Mutating an antibody Fv against a TonB C-terminal domain

Target, a TonB C-terminal domain-containing protein from Flavobacteriales: MIVENMPAFGPCVRMRGDERHQCTQMEIIKYVSSNTKYPPIAKDAGIQGTVFVYFVVGKNGKVRDVKVLREVDPRLDKEAVRVVESLPTFEPGQQRGKSVSVQYTIPVKFIIR

Starting Fv: VH: EVQLLESGGGLVQPGGSLRLSCAASGFTDPALLESWVRQAPGKGLEWVSAIIWFDGSTYYADSVKGRFTISRDNSKNTLYLQMNSLRAEDTAVYYCAKDIFLLDYWGQGTLVTVSS VL: DIQMTQSPSSLSASVGDRVTITCRASQSIRNYLNWYQQKPGKAPKLLIYAANRLQSGVPSRFSGSGSGTDFTLTISSLQPEDFATYYCQQSDIEKPSTFGQGTKVEIK

The two are predicted to dock like this:
Amino acid sequence: MIVENMPAFGPCVRMRGDERHQCTQMEIIKYVSSNTKYPPIAKDAGIQGTVFVYFVVGKNGKVRDVKVLREVDPRLDKEAVRVVESLPTFEPGQQRGKSVSVQYTIPVKFIIR
Amino acid sequence: EVQLLESGGGLVQPGGSLRLSCAASGFTDPALLESWVRQAPGKGLEWVSAIIWFDGSTYYADSVKGRFTISRDNSKNTLYLQMNSLRAEDTAVYYCAKDIFLLDYWGQGTLVTVSS
Amino acid sequence: DIQMTQSPSSLSASVGDRVTITCRASQSIRNYLNWYQQKPGKAPKLLIYAANRLQSGVPSRFSGSGSGTDFTLTISSLQPEDFATYYCQQSDIEKPSTFGQGTKVEIK
């Protein structure tokens, strides 16, 4: 759900509106890309895929309710959950000056080059 | 509650262009994956293209790569397929499909006919 | 591209019959396999994803099995509303996706 000010972390906390929303989206993508560890057994077996992970940024800015929407591979799914659970505490979303919970669904990609 | 409506189909000459649109209503959250799938008259399904909403990643079937471009307008919650250099074999009903929170939604399709 | 070959191309069955449809991939796709149902003049409907996971709202008489290259869709007791064409699809979005040619299930 899109709110007046979306959650933010890192450099995005000083931004507002659409700029903040786009900044946070990019920072999540960068964080996941940099921190996802390809499970060695899955990589050696040639197992690839994109795992879609749901989570909530709560009113306190903490990530909660992390789950895989559709199962892909147990090892990839487990790593996708781990990396999303490792996201830093956000500045929470705001609607009419009140902190609100905001839902996300993001791709966690496992690609063998 | 949730509806997908394709538009932009029609008759076009070989080498011509069309842009298909897929308007979505009843959604409050972005889709995970949005796709175009086509079906030639009397034939089976053929995947055409997909886009991941969150990061903008795009994917194409080899048969359309370089000629078709998938895109979306987030402000209008509308998915597009720009089709250039159309060929007779592109004649088909084109469906849009969206995956939202484990739910699979499809439009009713729009017919594209490529003929002289 | 990965070719998906379905068998049979068509079949005739009676209400209550157990129906099996097979799908073979030209190379291993592990469990990246969807099954769809399509009725004439209608859009496809997703039945099974990840080879054996039942989509929400789909009756439990539908099931999927297999991994690697060989996959099966089973309808345990065919109902009147199950007369349709069924498609398998390679579902790994990082590769060009492909559908099988379809299997038409008709009334005997």

The site spans a target helix carrying Gln25, Ile28 and Ile29, strands carrying Thr50, Phe52, Tyr54 and residues 103 to 109, and a loop from Leu69 to Val72. At the start, CDR-H2 lies against the helix and strands, CDR-H3 and the VL loops gather around the target loop, and CDR-L3 reaches Thr50. Numbering is sequential along each chain, and binder residues are marked VH or VL. All structures and binding effects here are predicted, and none is an experimental finding.

1. VH D99T/L102W/L103V with VL Y49W is strongly disfavored by the calculation relative to the starting Fv. In CDR-H3, VH Asp99 forms a salt bridge with target Arg70 and VH Leu102 rests against target Leu69, while VH Leu103 and framework VL Tyr49 have no stable contact. The candidate cannot be placed reliably on the target. Loss of the charge pair or crowding by tryptophan could be responsible, but the four mutations cannot be separated.

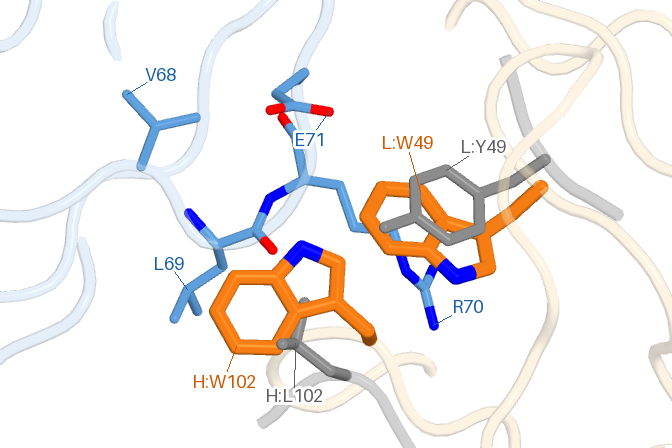
VH L102W and VL Y49W, overlaid on the earlier pose near target Val68, Leu69, Arg70 and Glu71, with old side chains gray, new ones orange and target residues blue. Here and below, any dashes link polar atoms that lie close in one sampled model; the discussion ignores those that don't recur across predictions.

2. VH D99M with VL N31D is heavily disfavored, and the binding mode is uncertain. Methionine cannot replace the salt bridge from VH Asp99 to target Arg70. VL Asn31 in CDR-L1 only grazes target Val72, but aspartate there adds negative charge near an acidic stretch of the target, which may also cost something.

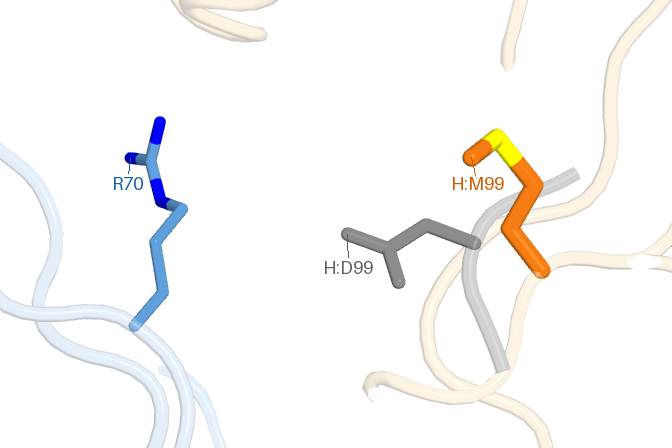
VH D99M beside target Arg70.

3. For VH D99A with VL R30K, the calculation disfavors the change and gives no dependable pose. VL Arg30 in CDR-L1 lies against target Asp73 and pairs with its charge; lysine stays positive but lacks the broad guanidinium group. Three neutral replacements of VH Asp99 have now lost ground, suggesting that its bridge to target Arg70 matters in this design, though none is tested alone.

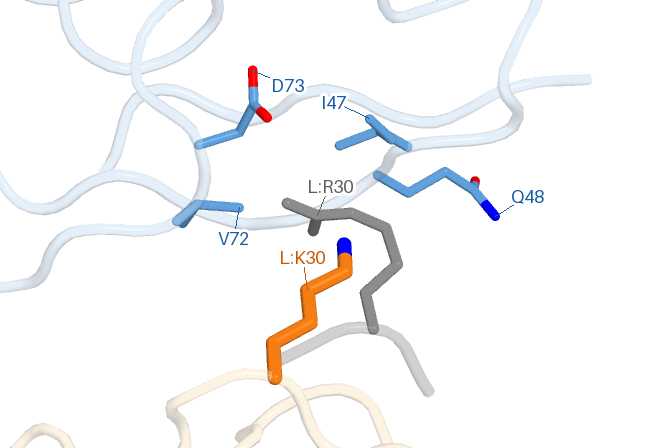
VL R30K near target Ile47, Gln48, Val72 and Asp73.

4. VL E94D is favored by the calculation and becomes the best design so far. In CDR-L3, VL Glu94 hydrogen-bonds to target Thr50 and touches target Ile111. Aspartate gives up Ile111, settles against target Gly49 and Thr50, and bonds to both the side chain and the backbone of Thr50. The charge is unchanged, so the gain probably comes from a shorter arm holding the carboxylate where it can use both partners.

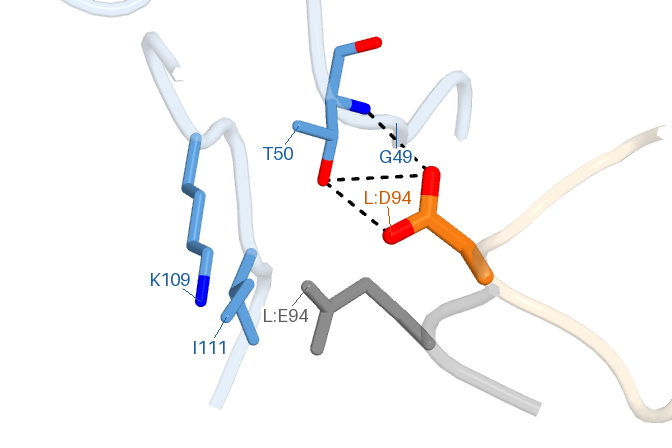
VL E94D with target Gly49, Thr50, Lys109 and Ile111.

5. VH F54Y/F101N is disfavored by a wide margin, with no reliable placement. VH Phe54 in CDR-H2 sits between helix and strand, touching target Gln25, Ile28, Ile29, Tyr104, Ile106 and Pro107, while its backbone bonds to Gln25. A hydroxyl may be hard to accommodate in this largely nonpolar pocket. The other mutation removes the ring that VH Phe101 lays against target Tyr54 and Gln103, so either could explain the loss.

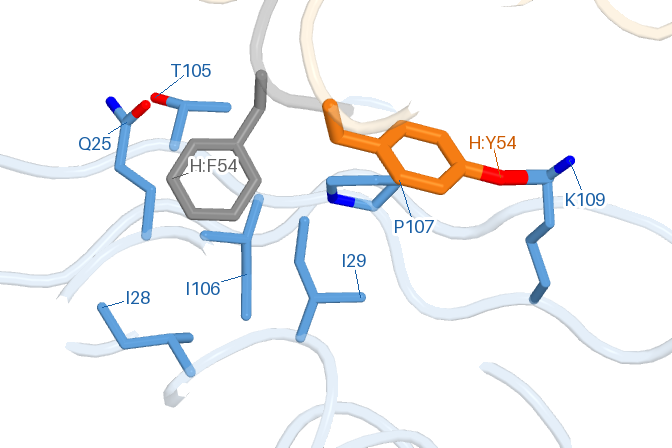
VH F54Y among target Gln25, Ile28, Ile29, Thr105, Ile106, Pro107 and Lys109.

6. With VH D29S, the candidate is disfavored. VH Asp29 in CDR-H1 hydrogen-bonds to the backbone of target Met1, whereas serine merely brushes Met1 and target Gln103. In this pose, the shorter, neutral side chain seems unable to keep that bond.

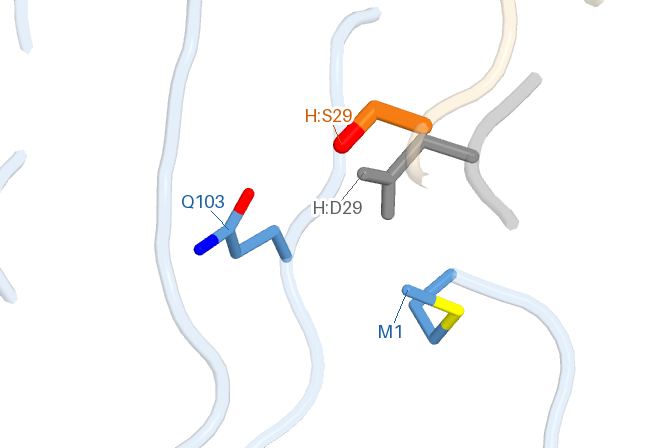
VH D29S near target Met1 and Gln103.

7. VH T28F/D55I with VL R53V/D92Q comes out strongly disfavored, and its pose is unresolved. Two salt bridges become impossible: VH Asp55 in CDR-H2 to target Lys109, and VL Arg53 in CDR-L2 to target Glu71. VH Thr28 only skims target Met1 and Ile2, and VL Asp92 has no persistent contact. Replacing paired charges with hydrocarbon is a plausible cause, though no single mutation can be blamed.

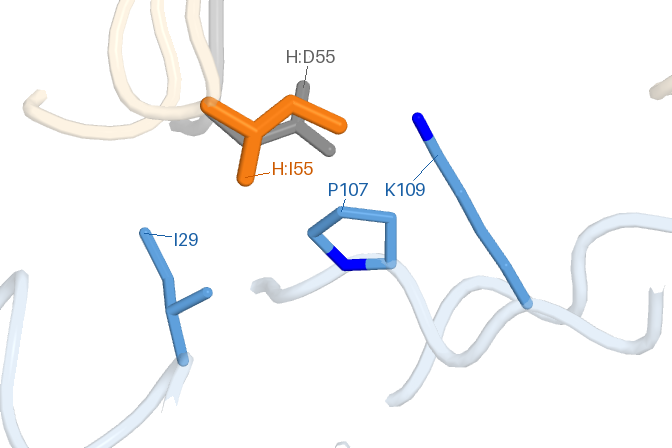
VH D55I, overlaid on the earlier pose near target Ile29, Pro107 and Lys109.

8. VH L32P/I100F with VL R53K/S91G is favored, and all four mutations carry forward. VH Pro32 in CDR-H1 keeps the leucine's contacts with target Phe52 and Thr105 but leaves target Leu69. VH Phe101 moves from target Tyr54 and Gln103 onto Phe52 and Leu69, VH Leu102 loses Leu69, and VH Asp29 gains a hydrogen bond to Gln103. Neither isoleucine nor phenylalanine at VH 100 makes steady contact. VL Gly91 retains the serine's backbone bond to target Arg70. VL Lys53 loses the bridge to target Glu71, so that pair is dispensable here. Repacking around Phe52 and Leu69 may explain the gain, but the credit belongs to the set.

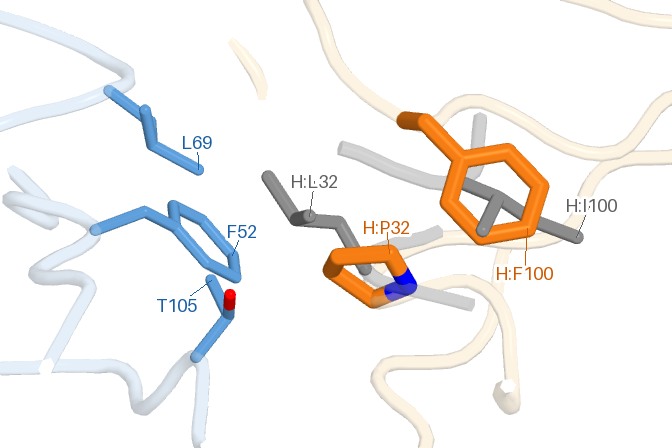
VH L32P and I100F with target Phe52, Leu69 and Thr105.

9. VH A31L is sharply disfavored by the calculation. Neither residue at this CDR-H1 position holds a target contact. Elsewhere, VH Asp29 loses its bond to target Gln103, VH Phe101 leaves target Leu69, and VL Tyr32 leaves target Val72. In exchange, VH Asp29 touches target Met1, VH Asp55 touches target Pro107, and VL Asp94 forms a salt bridge with target Arg70. The effect looks indirect, and these exchanges do not clearly account for its size.

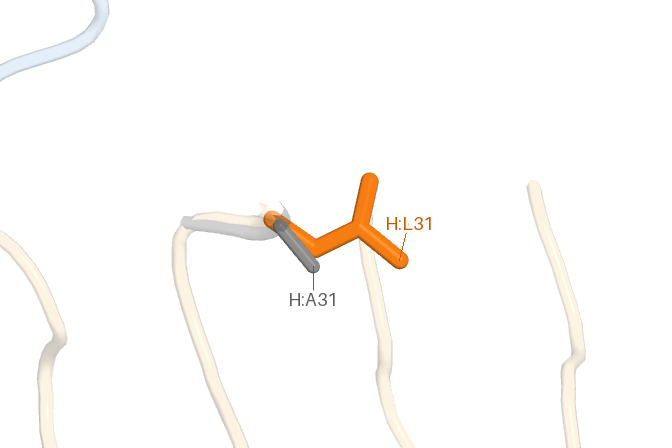
VH A31L, with no target residue close enough to be drawn.

10. VH T28V/D29M/F54Y with VL D94N is greatly disfavored and yields no trustworthy pose. VH Thr28 is marginal at target Met1, but methionine cannot reproduce the hydrogen bonds from VH Asp29 to Met1 and target Gln103. Asparagine removes the charge of VL Asp94 at target Thr50, and tyrosine again brings a hydroxyl to the VH Phe54 pocket. Both candidates with F54Y fare badly, although both carry other suspect mutations.

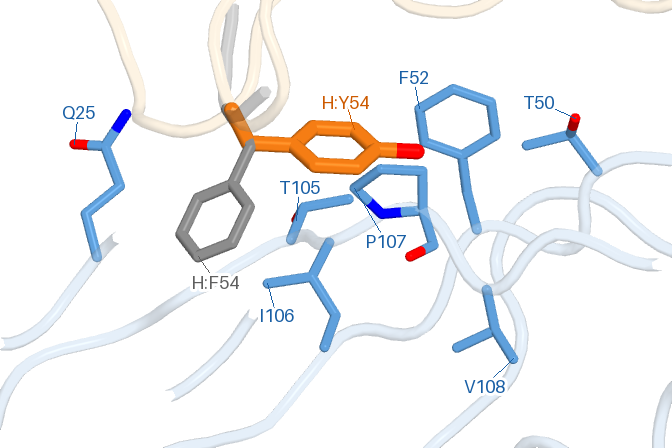
VH F54Y, overlaid on the earlier pose among target Gln25, Thr50, Phe52, Thr105, Ile106, Pro107 and Val108.

11. VH E34M with VL P96G is favored, making this pair part of the best design so far. Neither position, in CDR-H1 and CDR-L3 respectively, has a stable target contact before or after, yet the pose shifts. VH Asn74 gains a hydrogen bond to target Gln25, and VL Tyr32 moves from target Val72 to Arg70. VH Asp29 loses its bond to target Gln103, and VL Ile93 leaves target Phe52. Removing a charge and freeing a proline-constrained backbone may let the loops seat differently, but the contacts do not establish a cause.

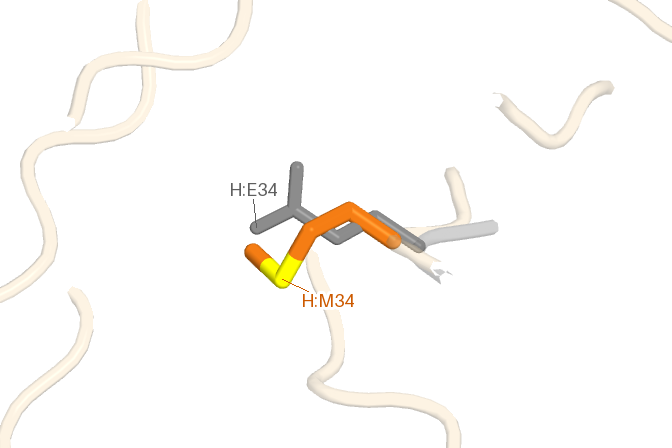
VH E34M, with no target residue near enough to be shown.

12. VH D29F/F100N is neither favored nor disfavored to any clear degree, and is not kept. VH Asp29 now only grazes target Gln103, and phenylalanine makes no lasting contact. VH 100 has none with either side chain. Unlike in candidate 6, the aspartate has no hydrogen bond to lose, which may be why replacing it is tolerated.

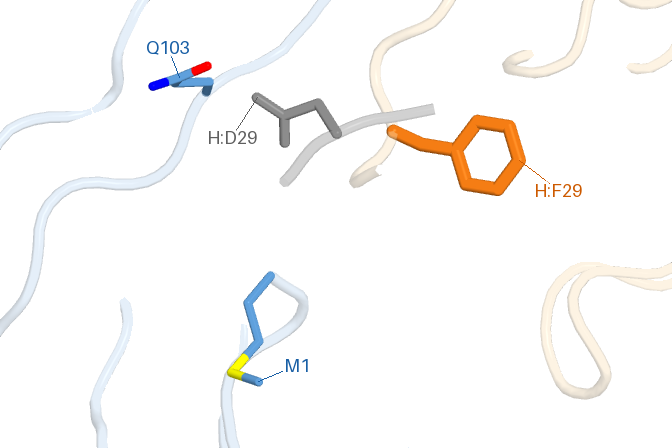
VH D29F near target Met1 and Gln103.

13. For VH A31L/L102S, the calculation favors the candidate, and both mutations are kept. VH Leu31 lightly touches target Thr105, where alanine had no steady contact. Serine replaces a CDR-H3 leucine that no longer engages the target and likewise stays clear. VH Phe100 now rests on target Leu69, while VH Asn74 loses its bond to target Gln25. A31L alone was strongly disfavored in candidate 9, so its effect appears to depend on context, perhaps the shifted pose or the accompanying serine.

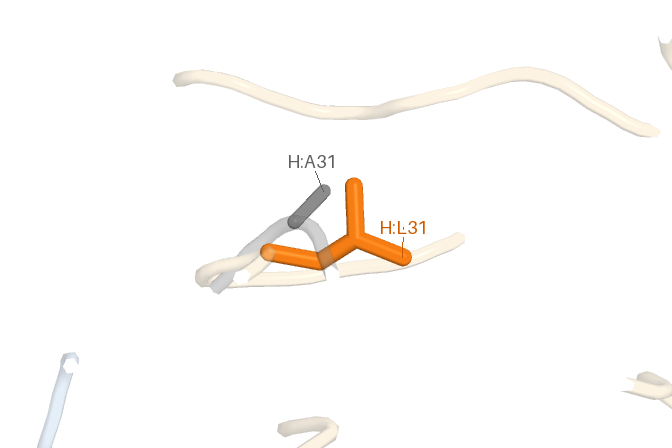
VH A31L, with no target residue within drawing range.

14. VL G91N leaves the calculated result essentially unchanged, so glycine stays. The hydrogen bond to target Arg70 persists, and VL Ile93 regains target Phe52 without evident benefit. Serine, glycine and asparagine all support the Arg70 bond, as expected for one made by the CDR-L3 backbone.

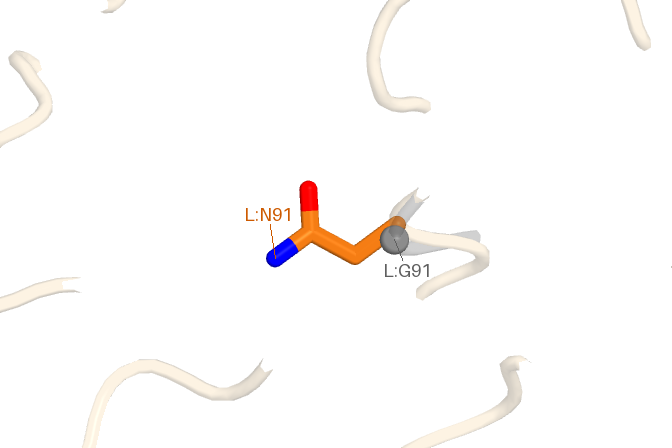
VL G91N, with no target residue close enough to appear.

15. VH D55E with VL D94R is strongly disfavored, with no dependable binding mode. VH Asp55 touches target Ile29 and pairs with target Lys109; glutamate keeps the charge but lengthens the reach. Arginine replaces the compact VL Asp94 at target Gly49 and Thr50 with a long, positive side chain that donates hydrogen bonds rather than accepting them. That seems the harsher mutation, though the two are not isolated.

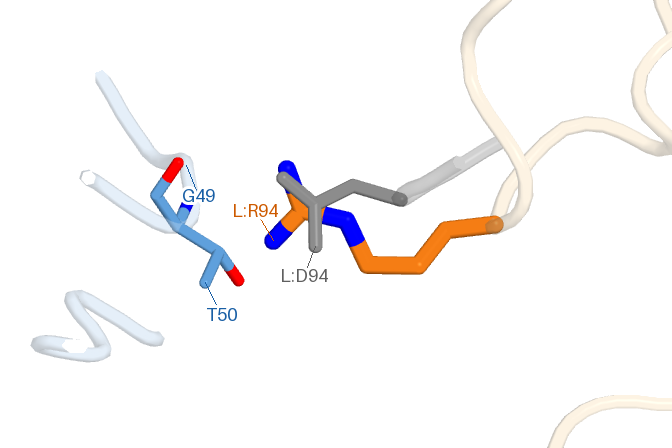
VL D94R, overlaid on the earlier pose beside target Gly49 and Thr50.

The best design overall is candidate 13, carrying VH A31L/L32P/E34M/I100F/L102S and VL R53K/S91G/E94D/P96G. The calculation strongly favors it over the start, and its predicted interface is confident.

Final Fv: VH: EVQLLESGGGLVQPGGSLRLSCAASGFTDPLPLMSWVRQAPGKGLEWVSAIIWFDGSTYYADSVKGRFTISRDNSKNTLYLQMNSLRAEDTAVYYCAKDFFSLDYWGQGTLVTVSS VL: DIQMTQSPSSLSASVGDRVTITCRASQSIRNYLNWYQQKPGKAPKLLIYAANKLQSGVPSRFSGSGSGTDFTLTISSLQPEDFATYYCQQGDIDKGSTFGQGTKVEIK

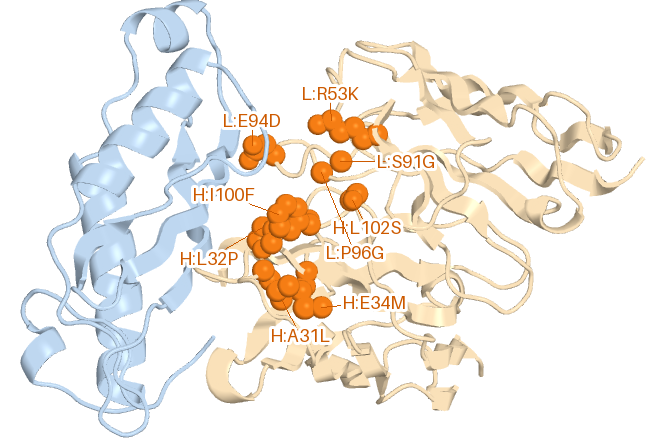
The final complex, with the target pale blue, the binder pale orange and side chains that differ from the start as orange spheres.

The predictions favor a nonpolar center on this target. VH Phe54 fills the pocket formed by target Ile28, Ile29, Tyr104, Ile106 and Pro107. VH Pro32, Leu33, Ile52 and Phe101 cover target Phe52, VH Phe100 and Phe101 cover target Leu69, and VH Pro30 lies along target residues 103 to 105.

Around that center, they favor short polar side chains. The clearest case is aspartate at VL 94 for target Thr50, while VH Asp55 and Ser57 engage target Lys109. The target loop is held by a backbone bond from VL 91 to Arg70, which tolerates several side chains, and by VL Tyr32 and Arg30 bonding to the backbones of Glu71 and Val72.

On evidence from combined mutations, the predictions argue against tyrosine at VH 54, replacing VH Asp55, and neutral or positive residues at VL 94. Neutralizing VH Asp99 also calls for caution, although its early salt bridge is not among the final contacts. Positions with little target contact, such as VH 31, can help or hurt indirectly and need reassessing whenever the pose or neighboring loops change.